Substitutions in a minibinder against a Flavobacteriales DUF7793 protein

The surface covered by the binder was a largely hydrophobic helical face, bordered by more polar helix and loop residues, on a DUF7793 domain-containing protein from unclassified Flavobacteriales. The binder was a 64-residue helical miniprotein. All structures and binding outcomes described here were computed predictions, not measurements.

Target sequence: MVYKKYIELEKAHLYLIEEGFTMLQFKDQVDFELEDAIEVDDKTIEFVEGKSFVTLVDARNIRSNMSHEAREFFATDKKIVAIRKAQAIVVNNLPSRLIAKFYMTFHKPTNPIKIFSDYLQAEDWIRERKMELNQ

Starting binder sequence: EDKKEILKEIKENVPKMNSKELKILLTEMIAVIEDDGDVPPELKDLLEAVRRRYDEFEEQEEEQ

Predicted complex (target, then binder):
């Protein structure tokens, strides 16, 4: 995988693939708490230098619980929500994808979010969203 | 419209979910109900199906 920046966090890997495009990969079997979510968002804002971006979230290996507070923080952190213009999430088991779809149906996000089972399809979709930022 | 299709697909897949997945789904459904202050009609059948399936897991664990 080609990238410009990388940092390993305690519970995730964060990449800047290219300007305006990040990738977040959760580590296997982690319990993600509020403090972890804050760290991820802060480092992401640092990586993109406060500029608008799109992100791909690789959740294929996640079998961990995320606390309610961490989930709410990711969804509502105004600093990153203001600049995270699209999000593709890769989840490779059907039950987990359906749970994520339920959540998004009833808590409609401000910016486009889409769930995928295939990494390459997610990457294609998110790169189209990145091109729309430069319109 | 999209909501009805998503709920239908979830209901069809409830038998394939394990107890942890059912608990997570149930928690999210309850959160929606608490935010609305009432049970949306479209969720009533799914909520009952999820609770019933989850209870079956607990009954099986007690028998073992």
């Amino acid at each position: 995988m080609v990238y410009k920046k990388y940092i390993e966090l305690e519970k995730a890997h964060l990449y800047l693939i290219e300007e305006g495009f990040t990738m977040l990969q959760f580590k296997d079997q982690v319990d993600f708490e509020l403090e972890d979510a804050i760290e991820v968002d802060d480092k992401t804002i640092e990586f993109v230098e406060g500029k608008s971006f799109v992100t791909l979230v690789d959740a294929r290996n996640i079998r961990s619980n995320m606390s309610h507070e961490a989930r709410e923080f990711f969804a509502t952190d105004k600093k990153i929500v203001a600049i995270r213009k699209a999000q593709a999430i890769v989840v490779n088991n059907l039950p987990s994808r359906l749970i994520a779809k339920f959540y998004m149906t009833f808590h409609k996000p401000t910016n486009p979010i889409k769930i995928f089972s295939d990494y390459l399809q997610a990457e294609d979709w998110i790169r189209e969203r990145k091109m729309e930022l430069n319109q | 419209e999209d909501k009805k299709e998503i709920l239908k697909e979830i209901k069809e897949n409830v038998p394939k979910m394990n107890s942890k997945e059912l608990k997570i789904l149930l928690t999210e459904m309850i959160a929606v109900i608490e935010d609305d202050g009432d049970v949306p009609p479209e969720l009533k059948d799914l909520l009952e199906a999820v609770r019933r399936r989850y209870d079956e897991f607990e009954e099986q664990e007690e028998e073992q």

Each variant was built from, and compared with, the parent sequence, meaning the best design up to that point. Substitutions always refer to the binder.

The first variant carried Ile10Pro, in helix 1, where the isoleucine had rested on the target's Leu98 and Phe102. Its predicted affinity sank far below that of the parent sequence. The model could not place it reliably on the target. Proline cannot donate a backbone hydrogen bond, so it probably disrupted the helix as well as removing a hydrophobic contact.

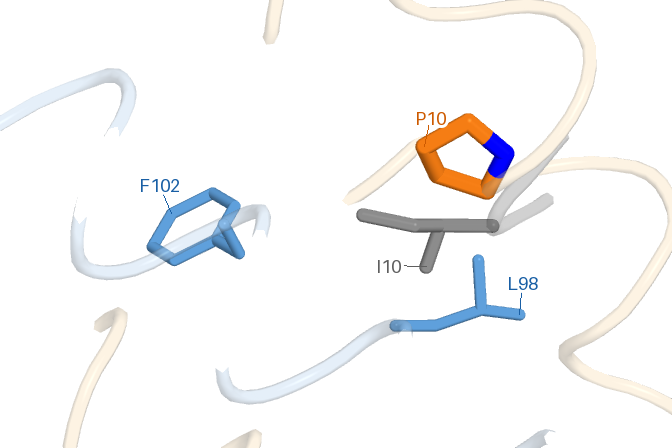
Ile10Pro is overlaid on the parent pose near Leu98 and Phe102, with the old side chain gray, the new one orange and target residues blue. Dashes in these pictures mark polar contacts in a single prediction; the text follows the consensus of the predictions, so the two can differ.

Lys3Tyr replaced a lysine near the start of helix 1 that lay against the target's Thr105 and Phe106. Predicted affinity afterwards stood about level with that of the parent sequence. The tyrosine touched only Phe106, suggesting that a ring offered little over the lysine's aliphatic stem at this edge.

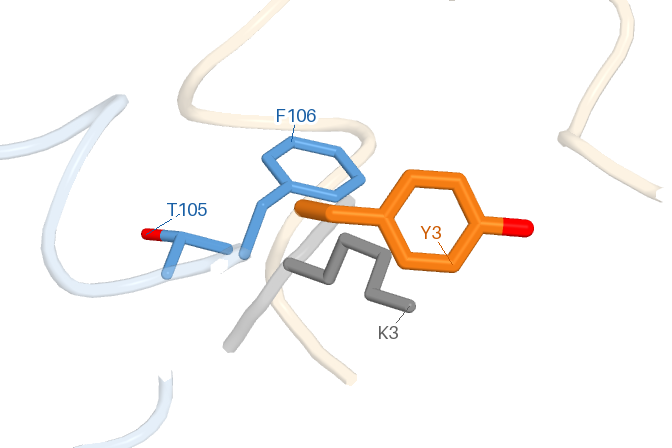
Lys3Tyr is shown with the target's Thr105 and Phe106.

Leu25Phe enlarged a helix 2 residue that had contacted the target's Phe102. For this binder, the substitution was predicted to hinder binding. The ring reached the target's Pro95, Leu98 and Ile99, but the pose shifted, and the binder's Leu7 lost the target's Phe102 and Phe106. Accommodating the larger side chain seems to have cost packing along helix 1.

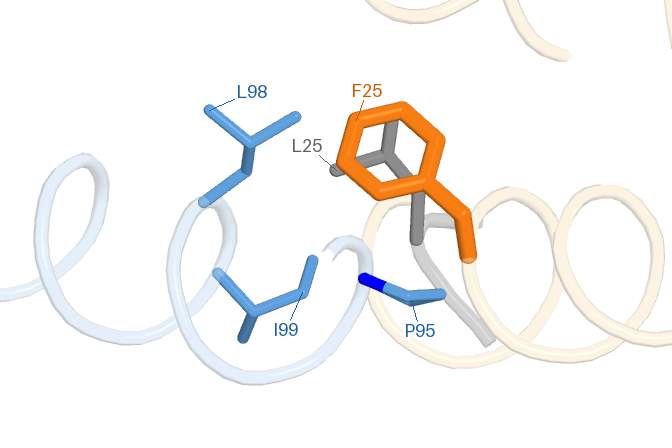
Leu25Phe is shown with the target's Pro95, Leu98 and Ile99, the old binder overlaid on the new pose.

Met17Phe altered the loop between helices 1 and 2, where methionine had touched the target's Pro95 and Leu98. With this substitution, modelled affinity rose. Phenylalanine kept both contacts and added Ile99, so a broad, rigid ring probably covered this nonpolar patch better than a flexible chain. The variant became the parent sequence.

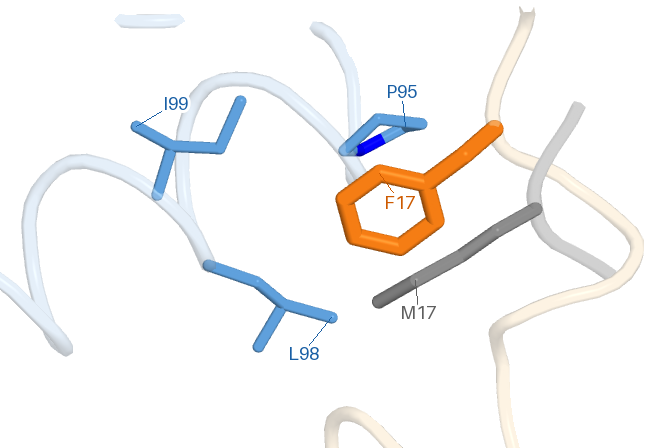
Met17Phe is shown with the target's Pro95, Leu98 and Ile99.

Leu25Lys put a charge in place of a leucine that now only grazed the target's Phe102. Binding was evaluated computationally, and the substitution hurt it badly. The lysine lay against the target's Ile99 and close to its Arg71. Repulsion between the positive charges, and the cost of removing lysine from water, were likely causes.

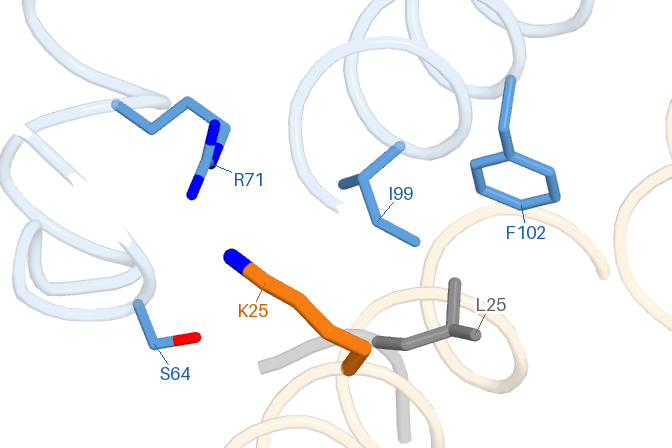
Leu25Lys is shown with the target's Arg71, Ile99 and Phe102.

Phe17Ser exchanged the loop's ring, seated on the target's Pro95, Leu98 and Ile99, for a small polar group. It left the design a much weaker predicted binder. Serine made no lasting contact with the target, and the binder's Ile10 also lost the target's Leu98, consistent with the ring anchoring this end of the interface.

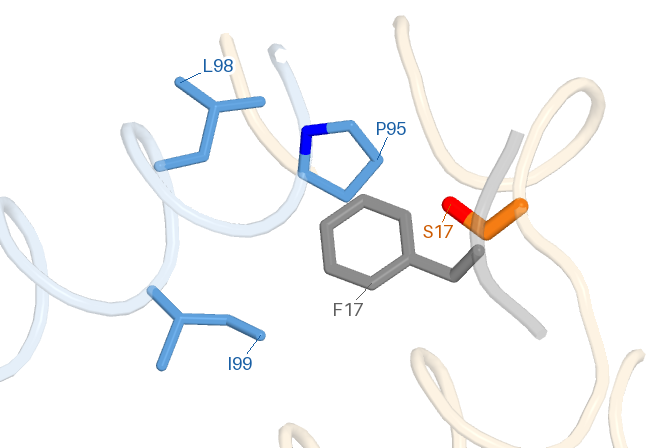
Phe17Ser is shown with the target's Pro95, Leu98 and Ile99.

The next variant combined Phe17Leu, at the same Pro95, Leu98 and Ile99 patch, with Leu43Thr in helix 3, where leucine had touched the target's Phe102. Its computed affinity fell below that of the parent sequence. The pose moved, leaving Leu17 on the target's Leu94 alone and Thr43 on its Phe102 and Phe106. Loss of the ring was a plausible cause, though the two substitutions could not be separated.

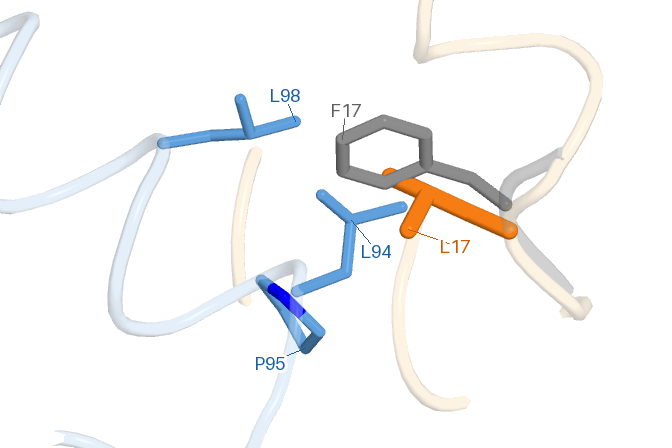
Phe17Leu is shown with the target's Leu94, Pro95 and Leu98, the old binder overlaid on the new pose.

Ile6Leu and Glu9Leu were made together in helix 1. The isoleucine had contacted the target's Leu98, Lys101, Phe102 and Thr105, and the glutamate its Leu98. Modelled affinity stood roughly where the parent's did. Leu6 retained only Lys101 and Thr105, while Leu9 stayed on Leu98. Either both changes were mild or their effects cancelled.

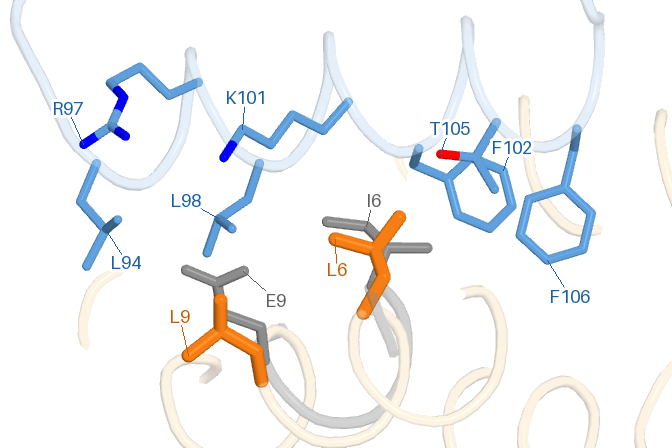
Ile6Leu and Glu9Leu are shown with the target's Leu98, Lys101, Phe102 and Thr105.

Glu28Arg reversed a charge in helix 2. The glutamate had formed a salt bridge with the target's Arg71 and a hydrogen bond with His68, and had lain against Phe102 and Tyr103. In the prediction, the substitution was essentially binding-neutral. Arginine kept the aromatic contacts and paired with the target's Glu72 instead, so one salt bridge apparently stood in for another.

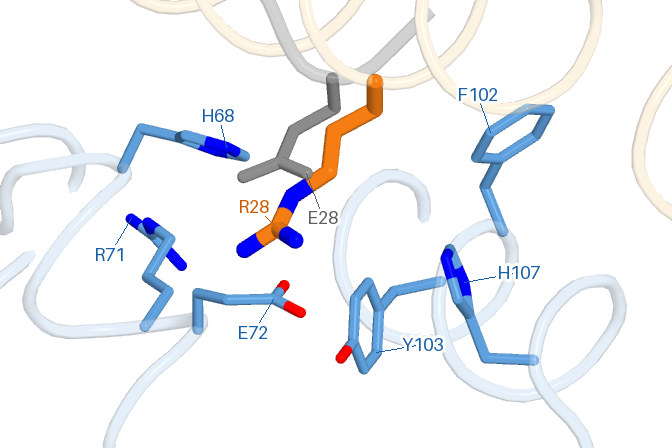
Glu28Arg is shown with the target's His68, Arg71, Glu72, Phe102 and Tyr103.

Glu9Asp shortened the helix 1 acid that leaned on the target's Leu98. Predicted affinity held about steady. Aspartate only brushed the target's Leu98 and Lys101, which suggested that close packing at this position contributed little.

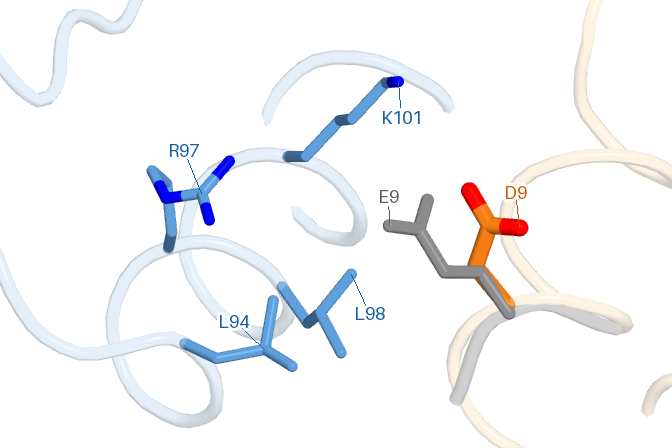
Glu9Asp is shown with the target's Leu98 and Lys101.

Glu21Phe replaced a helix 2 glutamate lying on the target's Pro95 and Ile99. On evaluation, it neither clearly helped nor hurt computed binding. The ring touched the same residues, while the binder's Ile6 lost the target's Phe102 and Thr105. Any benefit from the added hydrophobic surface may have been offset elsewhere.

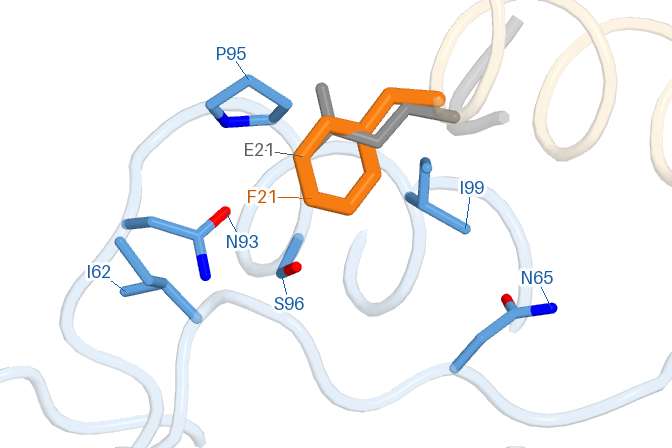
Glu21Phe is shown with the target's Pro95 and Ile99.

Ile24Thr introduced a smaller, polar side chain in helix 2, where isoleucine had met the target's Asn65 and Ile99. It left the design a stronger predicted binder. Threonine kept Ile99, and the binder's Leu25 and Glu28 gained packing against the target's Ile99 and His68, respectively. Less bulk may have let the helix settle more snugly beside the polar loop. This variant became the parent sequence.

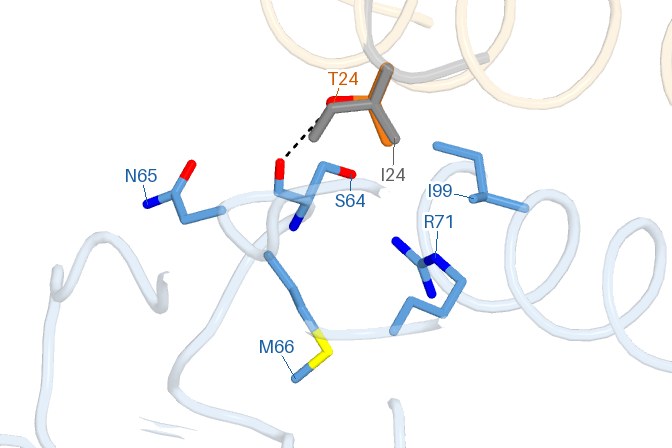
Ile24Thr is shown with the target's Asn65 and Ile99.

Lys20Glu reversed the charge of a helix 2 lysine that had a salt bridge to the target's Asp31 and a hydrogen bond to its Asn65. The variant's predicted affinity stayed about level with the parent's. Glutamate kept a hydrogen bond to Asn65, but the Asp31 bridge disappeared, as did one between the binder's Glu21 and the target's Arg63. These pairs were probably worth little, as is common for charges exposed to water.

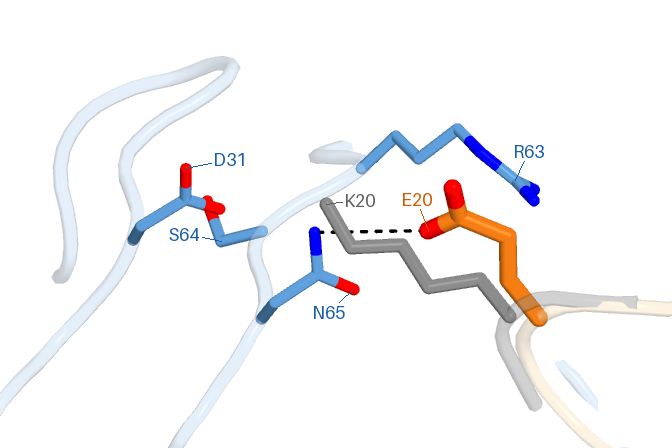
Lys20Glu is shown with the target's Asp31, Arg63 and Asn65.

Asn13Arg and Leu25Gln came as a pair. The helix 1 asparagine had rested on the target's Leu94 and Leu98, and the leucine on its Ile99. Computed affinity afterwards stood far below that of the parent sequence, and no dependable complex emerged. Both placed long polar side chains against hydrophobic surface, and either could have been responsible.

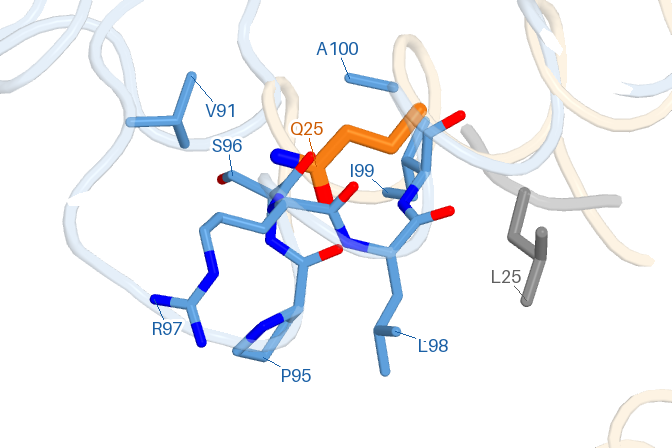
Leu25Gln is overlaid on the parent pose near the target's Pro95, Leu98 and Ile99.

Ala31His and Val32Ala changed adjacent residues of helix 2. The alanine had scarcely reached the target's His68, and the valine had sat on its Phe102 and Phe106. For this binder, the pair was predicted to help binding. His31 packed against His68, Ala32 kept both phenylalanines, and the binder's Thr24 and Lys16 backbone gained hydrogen bonds to the target's Asn65 and Arg63, respectively. Added reach at one position and reduced bulk at the next may have seated the helix better, but neither was tried alone. Both were carried into the parent sequence.

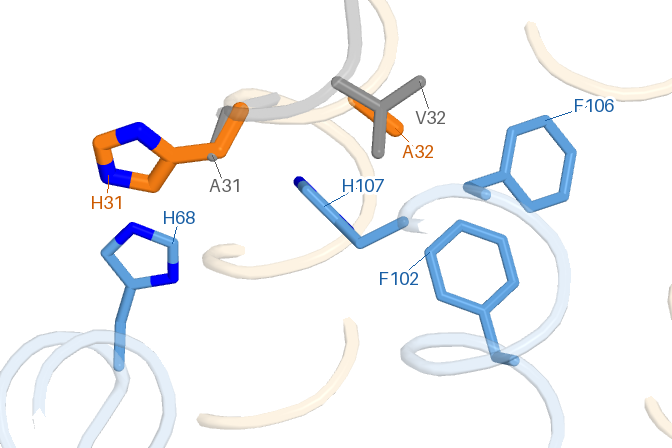
Ala31His and Val32Ala are shown with the target's His68, Phe102 and Phe106.

Glu21Asp and Glu28Val altered two acids in helix 2. Glu21 had paired with the target's Arg63 and touched Pro95, while Glu28 had engaged its His68, Arg71 and Phe102. With these substitutions, modelled affinity fell. Asp21 kept only Pro95, and Val28 lay against Arg71, Phe102 and Tyr103. Both salt bridges were gone, along with the hydrogen bonds to the target's His68, Arg63 and Asn65. The combined loss of polar contacts was a likely cause, though it could not be assigned to either substitution.

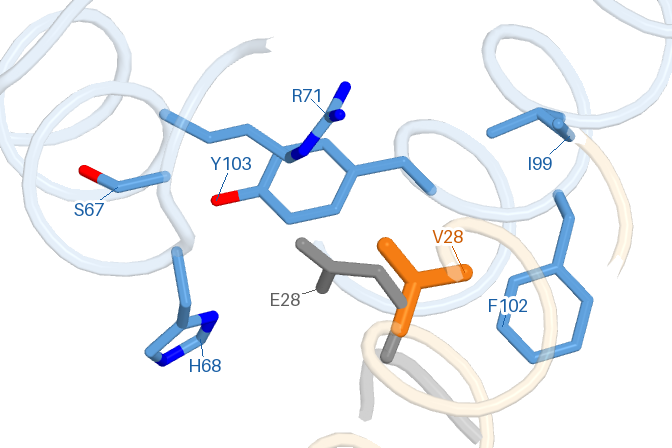
Glu28Val is shown with the target's His68, Arg71, Phe102 and Tyr103.

Ile10Arg put a long, charged side chain where isoleucine had packed against the target's Leu98 and Phe102. In the computed evaluation, it hurt binding severely, and the binder had no well-defined placement. Arginine suits helices, so this result, together with the proline one, suggested that the position needed nonpolar packing as well as an intact backbone.

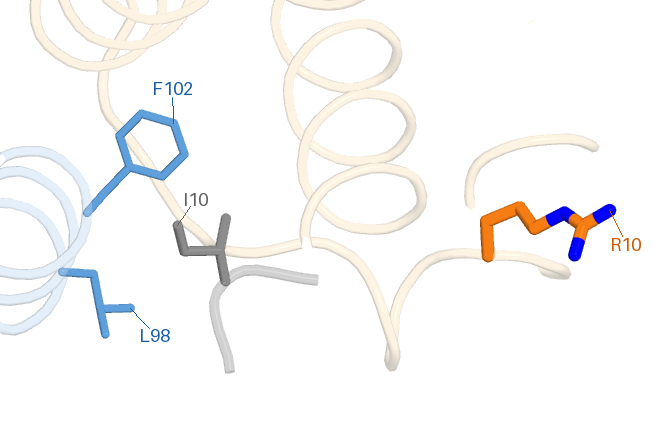
Ile10Arg is overlaid on the parent pose near the target's Leu98 and Phe102.

Asn13Ile made the residue beside the target's Leu94 and Leu98 hydrophobic. It left the design a far weaker predicted binder, with no trustworthy pose. The earlier contacts did not explain this, since isoleucine would seem to suit two leucines. Asparagine may have supported the binder's own shape near the end of helix 1.

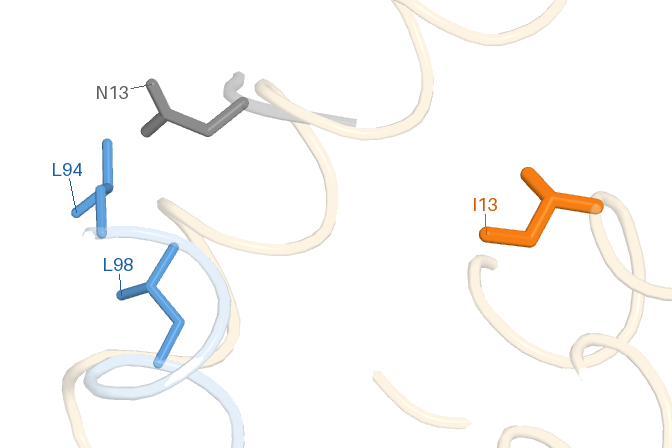
Asn13Ile is overlaid on the parent pose near the target's Leu94 and Leu98.

His31Ile replaced the helix 2 imidazole that lay against the target's His68. The variant's predicted affinity dropped below that of the parent sequence. Isoleucine still touched His68, but the binder's Thr24 lost its packing against the target's Asn65. A flat, polar ring probably matched the target histidine better than a branched aliphatic group.

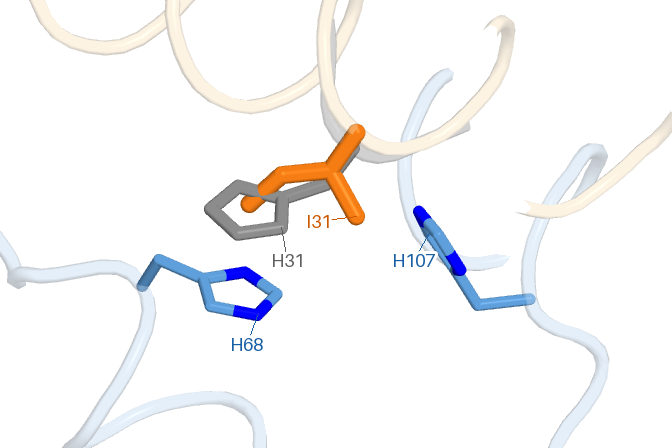
His31Ile is shown with the target's His68 and His107.

The best design overall carried Met17Phe, Ile24Thr, Ala31His and Val32Ala. It was predicted to bind far better than the starting design, and its interface was modelled with confidence.

Final binder sequence: EDKKEILKEIKENVPKFNSKELKTLLTEMIHAIEDDGDVPPELKDLLEAVRRRYDEFEEQEEEQ

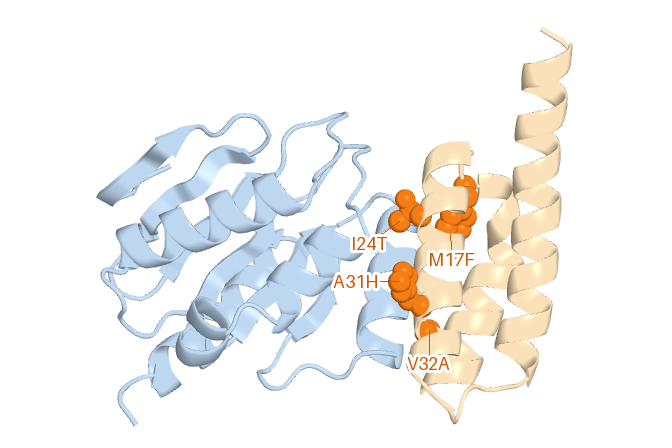
The final complex is shown with the target pale blue, the binder pale orange and the side chains that differ from the start as orange spheres.

Overall, the predictions favored nonpolar cover for the target's Pro95, Leu98, Ile99, Phe102 and Phe106. On the binder, that meant isoleucine at position 10, an aromatic ring at 17 and leucine at 25, with Ile6, Leu7, Met29 and Leu43 completing the packing. Toward the target's polar border, they favored a small threonine at 24 beside Asn65, and histidine at 31 against His68, accompanied by alanine at 32. Position 28 did equally well with glutamate or arginine, both long side chains that found a charged partner, and position 13 was best left as asparagine. Binder positions 3, 9, 20 and 21 each tolerated a single substitution.

The predictions disfavored proline or charge at position 10, a smaller side chain at 17, a bulky ring or a positive charge at 25, and shortening both acids at 21 and 28 together. They also argued against adding hydrophobicity indiscriminately, since isoleucine was not the preferred residue at 13, 24 or 31.